Mutations in a minibinder against LTE1

The target was the Ras-GEF domain of the guanine nucleotide exchange factor LTE1 from Candida glabrata.

Target sequence: ESKDVAQQFTLIEREILSEIDWKDLLDIKLLYKGPNLTSWLQLLIQNQEFTGIDLAVARFNLTVDWAISEIVLTTDLKMRRNTIERFIHVAEHCRKLQNFNTMMQIILALNSVVVQKFTEAWRLIEPGDMLLWEDLRKIPALDWNYHALRTMMKTVDPLKGCIPFIVVYLSDLTINSEKNTWIVEKRVVNYSKFSTCVQIVKNFIQKVQWSSFYDIIPIQELLSKCIYISSLSQDEIEHLTA

Starting binder: SSEDEVKLAKAFVRFMKARRKAKKDPSAKKERDEALEEFKKQLKKSGGPSSRGLREELKEYLNS

Structure prediction before any mutation:
């Protein structure tokens, strides 16, 4: 069942990736600090001009907050432990699907200060699931600009499909955009800046093309539930965890 | 209901495709607007912003 949830989230990620125009990537200066939404569906139904990047960032942040919220809302100790274990399983299935974006959303939620403070629930985690978690939590370890994750994305099997971790691309484009345009002002263009930008965008678009290789059958009822996720507000989280 | 959830999922996919088409082809704006209205209708049937029932069902599915 965690496998089915990971699959439906992967289908949703593929739809969101299809909204990203390579031209929007050329002007990007933002990491995933989108608006604080408790429902990303509000962005969709406004039918106002927003980019696929806006949509991707909104969904990313909401999924992190959704996973945190579901754990916070589950006050029974054994059920909270079980919910944490199921999220570990979802993240592992996402990893196997090469859906790095959803995988990271769940890992970030489980690593949050709020969730980590549920020490009694963590102590009750089955040893096999704890081993899985220890492997997963190493992936975004604070070393070397996501080195482990970048290596995983570099070595993907294209025929299994791919949803890239979008944040590293947005970060790379932002950092590159801050480089000097001129080596010699108005006389010699910094071709390295341009070339690097093209390489980042090409790599991203290639991964997006690989998302078409997913052989996932929609489970329509479950897909609806996965589309419909929502989160608690920050105030509600603070109230429930005080 | 199961039938309403299927309609919601299909309306989401239809709207996303219509939205992408309308970005490239202004003549597809009517189709996009129709797909949006159908998506809004299915959201209302599912409880609108009060999605607690669907959230609890997803958690129950995840934990079963």
């Amino acid at each position: 069942e965690s496998k089915d949830v990971a699959q439906q989230f992967t289908l949703i990620e593929r739809e969101i990736l299809s909204e990203i125009d390579w031209k929007d990537l050329l002007d990007i200066k933002l990491l995933y600090k989108g608006p604080n939404l408790t429902s990303w569906l509000q962005l969709l139904i406004q039918n106002q001009e927003f980019t696929g990047i806006d949509l991707a960032v909104a969904r990313f942040n909401l999924t992190v907050d959704w996973a945190i919220s579901e754990i916070v809302l589950t006050t029974d100790l054994k059920m909270r432990r079980n919910t944490i274990e199921r999220f570990i399983h979802v993240a592992e299935h996402c990893r196997k699907l090469q859906n790095f974006n959803t995988m990271m959303q769940i890992i970030l939620a489980l690593n949050s200060v709020v969730v980590q403070k549920f020490t009694e629930a963590w102590r009750l985690i089955e040893p096999g699931d704890m081993l899985l978690w220890e492997d997963l939590r190493k992936i975004p370890a604070l070393d070397w600009n996501y080195h482990a994750l970048r290596t995983m994305m570099k070595t993907v099997d294209p025929l299994k499909g791919c949803i890239p971790f979008i944040v590293v691309y947005l970060s790379d484009l932002t950092i590159n955009s801050e480089k000097n345009t001129w080596i010699v002002e108005k006389r010699v263009v910094n071709y390295s800046k341009f070339s690097t930008c093209v390489q980042i965008v090409k790599n991203f678009i290639q991964k997006v093309q690989w998302s078409s290789f997913y052989d996932i059958i929609p489970i329509q009822e479950l897909l609806s539930k996965c589309i419909y996720i929502s989160s608690l507000s920050q105030d509600e989280i603070e109230h429930l965890t005080a | 209901s199961s039938e309403d959830e299927v309609k919601l999922a299909k309306a989401f996919v239809r709207f996303m495709k219509a939205r992408r088409k309308a970005k490239k082809d202004p003549s597809a704006k009517k189709e996009r607007d129709e797909a949006l209205e159908e998506f809004k209708k299915q959201l209302k049937k599912s409880g609108g912003p009060s999605s607690r029932g669907l959230r609890e069902e997803l958690k129950e599915y995840l934990n079963s």

All structures here were predicted, and every binding outcome came from scoring their interfaces rather than from measurement.

1. S64K, at the binder's C-terminus, probably ranked worse than the starting design, which remained the reference. Serine had only grazed target E1 and R86, whereas lysine rested against E1 and made a backbone hydrogen bond to R86. Elsewhere, binder R20 lost its salt bridge to target E19, which may have offset those gains.

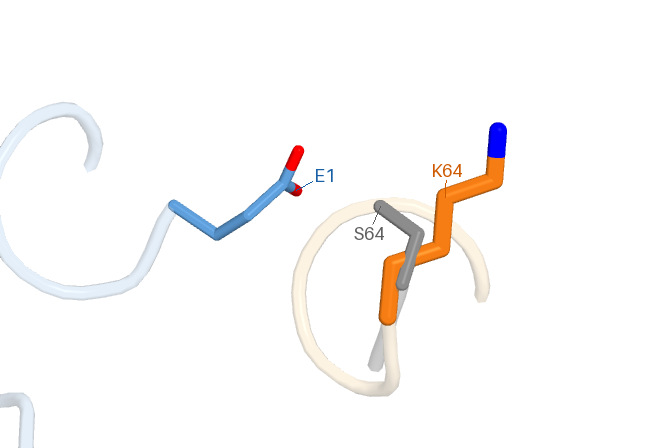
S64K beside target E1, with the old side chain in gray, the new one in orange and the target residue in blue. These views use one predicted model apiece and draw its polar contacts as dashes; the text follows the consensus of the predictions, so the two can differ.

2. F15I, in helix 1, was far inferior by the score. Phenylalanine had lain against target L44, and with isoleucine the binder could not be placed reliably. A shorter, beta-branched side chain may have supported the helix or its packing less well than the ring.

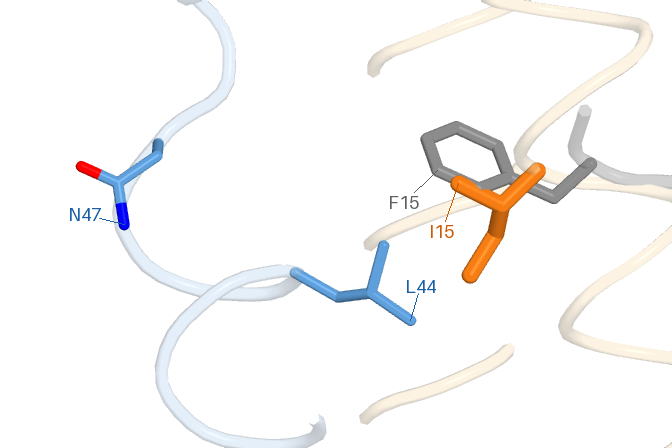
F15I with target L44 and N47.

3. G48V, in the loop between helices 2 and 3, ranked about level with the reference and was not kept. The glycine backbone had hydrogen-bonded to target Y228, which valine merely brushed. The binder shifted, bringing its M16 and R19 against target L44, perhaps compensating for the lost bond.

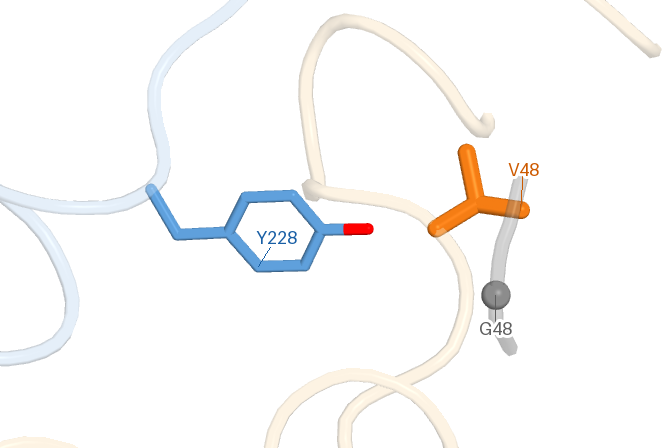
G48V near target Y228, with the old binder laid onto the new pose.

4. G48W, at the same loop position, ranked better and became the reference. Tryptophan retained the backbone hydrogen bond to target Y228 and added packing against L41, Q42, I45 and Y228. Covering this largely hydrophobic patch with a broad ring plausibly helped in this version of the binder.

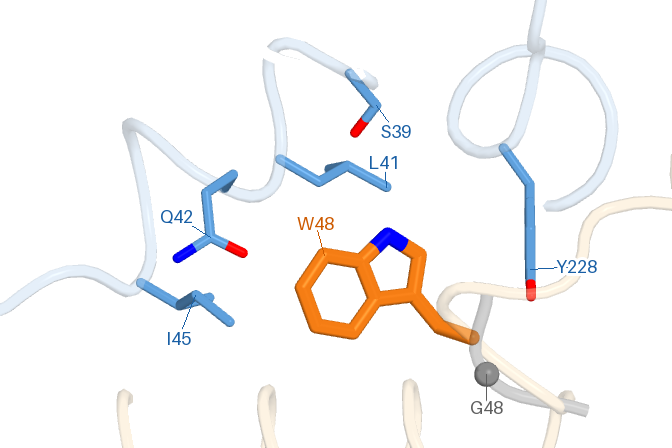
G48W with target S39, L41, Q42, I45 and Y228.

5. With N63R, at the end of helix 3, the design was inferior by the score, and the reference stood. Asparagine had touched target M79 and hydrogen-bonded to N82 and T83. The longer arginine engaged target T74 instead, apparently a poor exchange in this background.

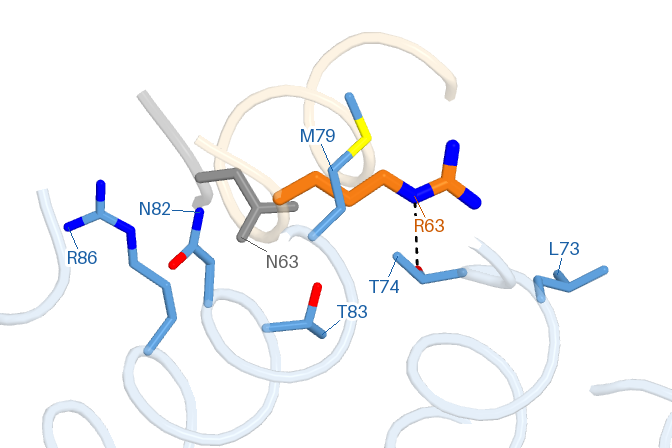
N63R with target L73, T74, M79, N82, T83 and R86.

6. The loop mutation W48I ranked far worse. Of tryptophan's target partners, isoleucine reached only I45, the backbone bond to Y228 disappeared, and the binder shifted. Since glycine and valine had both been tolerated, smaller size alone was an unlikely cause, and the altered pose may have mattered more.

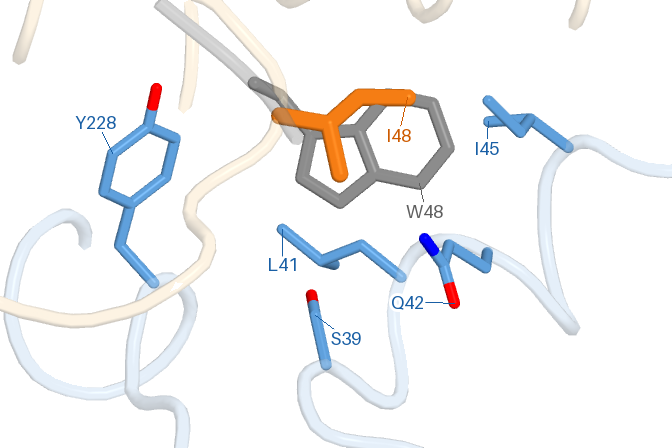
W48I with target S39, L41, Q42, I45 and Y228.

7. R55S, in helix 3, ranked worse than the reference. Arginine had leaned on target E70 and formed a salt bridge with it, while serine offered only a hydrogen bond. This suggested that a long, positive side chain suited the acidic site better than a short, neutral one.

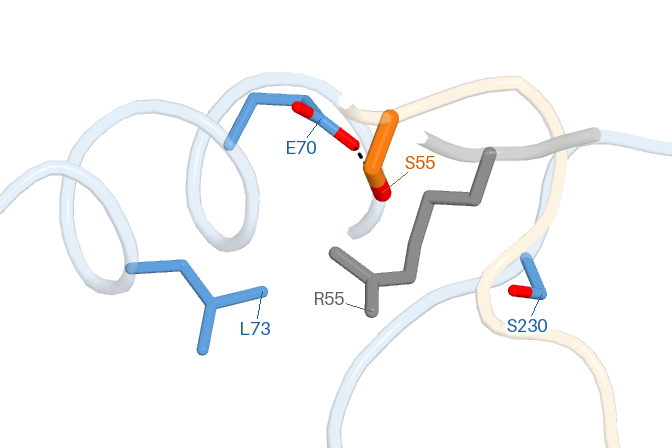
R55S with target E70, L73 and S230.

8. E57L, also in helix 3, left the design far inferior by the score. Glutamate had formed a salt bridge with target K225, but leucine found no lasting partner. Binder E5 lost its own bridge to K225 too, so the penalty probably reflected the loss of both acidic partners of that lysine.

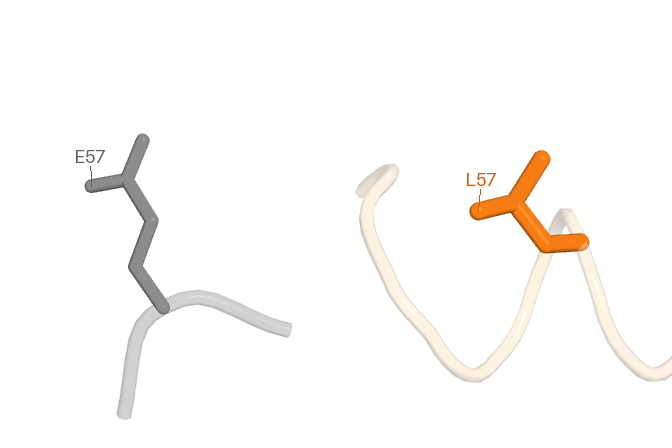
E57L, with the old binder laid onto the new pose and no target residue near enough to draw.

9. This round combined S50D in the loop with K59M and N63R in helix 3, and the result was superior by the score, becoming the reference. D50 gave up serine's backbone bond to target Y228. M59 lost lysine's salt bridge to target E70 and hydrogen bond to T74, but stayed against E70 and added nonpolar contact with F87. R63 touched target M79 and hydrogen-bonded to T74, T83 and, through its backbone, R86. N63R alone had ranked worse, so its effect may have depended on its neighbours, and no single mutation could be credited.

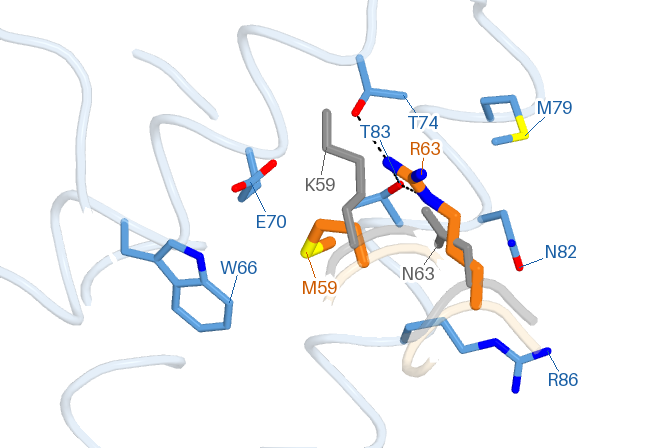
N63R and K59M with target W66, E70, T74, M79, N82, T83 and R86.

10. W48G, restoring the original loop residue, ranked better and was carried forward with the three mutations of round 9. Glycine kept the backbone bond to target Y228 while shedding the ring's packing, and binder F15 and R19 gained contacts with target Q48. The local contacts did not explain this reversal of round 4, and tryptophan's value apparently depended on the surrounding sequence.

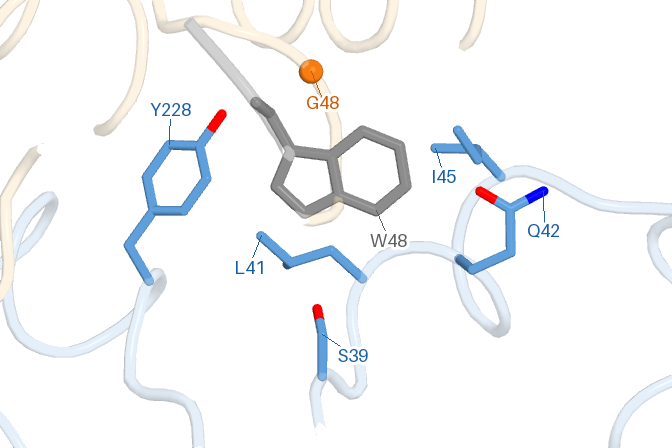
W48G with target S39, L41, Q42, I45 and Y228.

11. Together, E5H in helix 1, L43Y in helix 2 and R63Q in helix 3 ranked far worse. H5 lacked glutamate's salt bridge to target K225. The bulkier Y43 reached target L41 and Q42 but lost a backbone bond to Y228, and Q63 retained only the hydrogen bond to target T83. The broken bridge echoed round 8, although any of the three mutations could have been responsible.

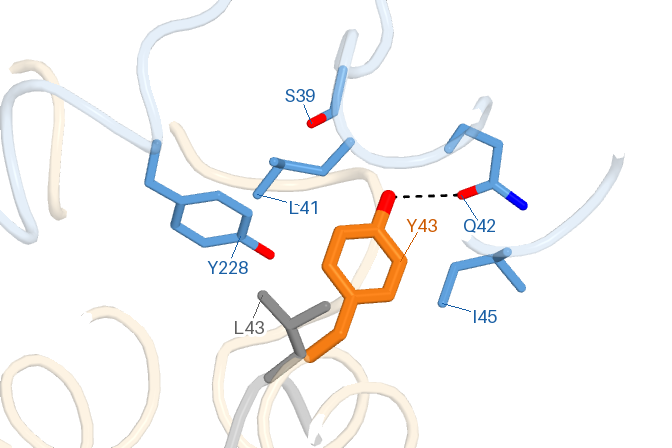
L43Y with target S39, L41, Q42, I45 and Y228.

12. F12L, in helix 1, proved far inferior by the score. Phenylalanine had nestled among target E15, W40, L44 and I227, whereas leucine touched only L41. Binder E5 also lost contact with target E221 and S224. The aromatic ring probably filled this mostly nonpolar site and helped seat the helix in a way leucine could not.

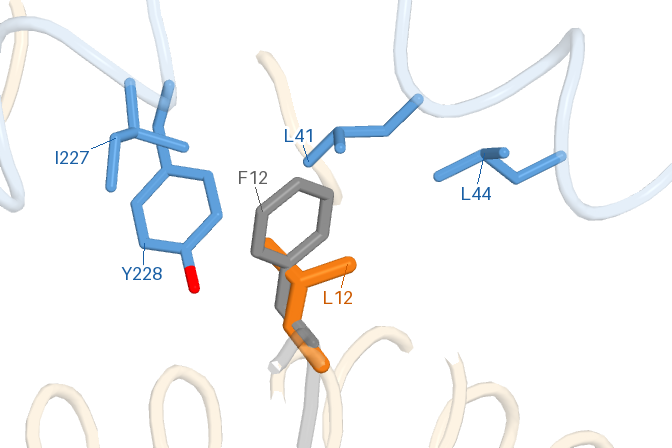
F12L with target L41, L44, I227 and Y228, the old binder laid onto the new pose.

13. With P49L in the loop, the design ranked worse. Both residues lay against target L41, Q42 and I45 and made a backbone hydrogen bond to S39, so their own contacts did not explain the difference. Proline's rigidity may have helped shape the loop.

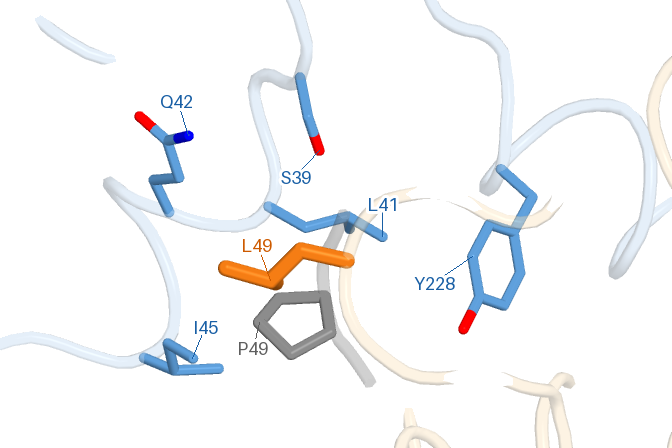
P49L with target S39, L41, Q42, I45 and Y228.

14. R55D, a charge reversal in helix 3, was inferior by the score. Arginine had touched target L73 and formed a salt bridge with E70. Aspartate hydrogen-bonded to target W66 and S230 but placed a negative charge near E70. As with serine in round 7, hydrogen bonding seemed unable to replace the ion pair.

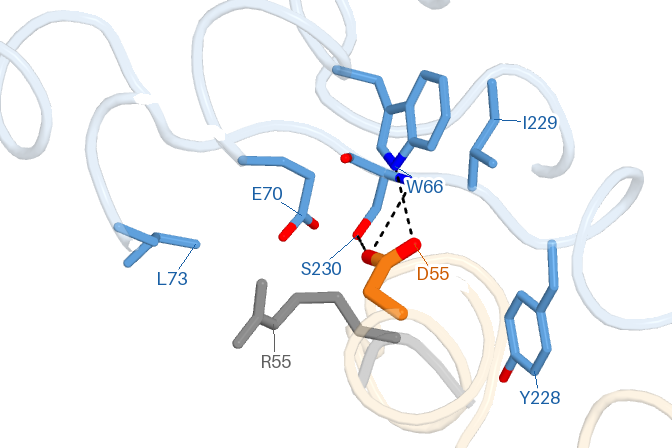
R55D with target W66, E70, L73, Y228, I229 and S230.

15. M16K and R19V in helix 1, combined with S46D in helix 2, ranked far worse. In the reference, M16 had rested on target E15 and E19, and S46 on target Y228. R19 had formed a salt bridge with target E19 and hydrogen bonds with Q48 and F50. The variant gave no dependable model of the complex. Losing arginine's polar network was a plausible cause, but the mutations were not tested separately.

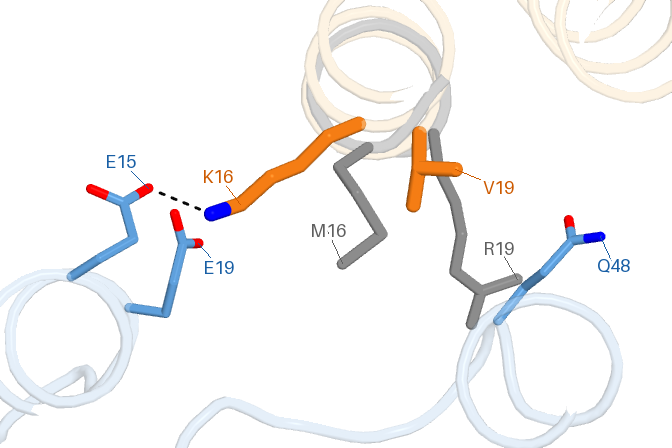
M16K and R19V with target E15, E19 and Q48, the old binder laid onto the new pose.

The best design overall came from round 10. It differed from the start by S50D, K59M and N63R, and ranked far better in predicted binding.

Final binder: SSEDEVKLAKAFVRFMKARRKAKKDPSAKKERDEALEEFKKQLKKSGGPDSRGLREELMEYLRS

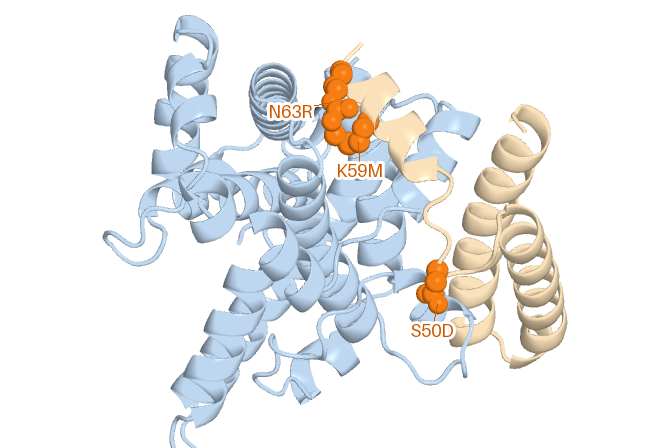
The final complex, with the target in pale blue, the binder in pale orange and side chains that differ from the start as orange spheres.

The predictions favored a binder that combined hydrophobic packing with matched charges. In helix 1, that meant phenylalanine at position 12, against target W40, L44 and I227, and at position 15. Binder E57 supplied a negative charge for target K225, and binder R55 a positive one for target E70. Keeping binder E5, M16 and R19 also looked favorable, though that evidence came from combined mutations.

In the binder's loop, the predictions favored proline at 49 and a backbone hydrogen bond from position 48 to target Y228. Aspartate at 50, methionine at 59 and arginine at 63 were favored as a set, with glycine preferred at 48 alongside them and tryptophan without them. The changes to avoid were aliphatic replacements for the two phenylalanines, isoleucine at 48, and removal or reversal of the charges that positions 55 and 57 presented to the target.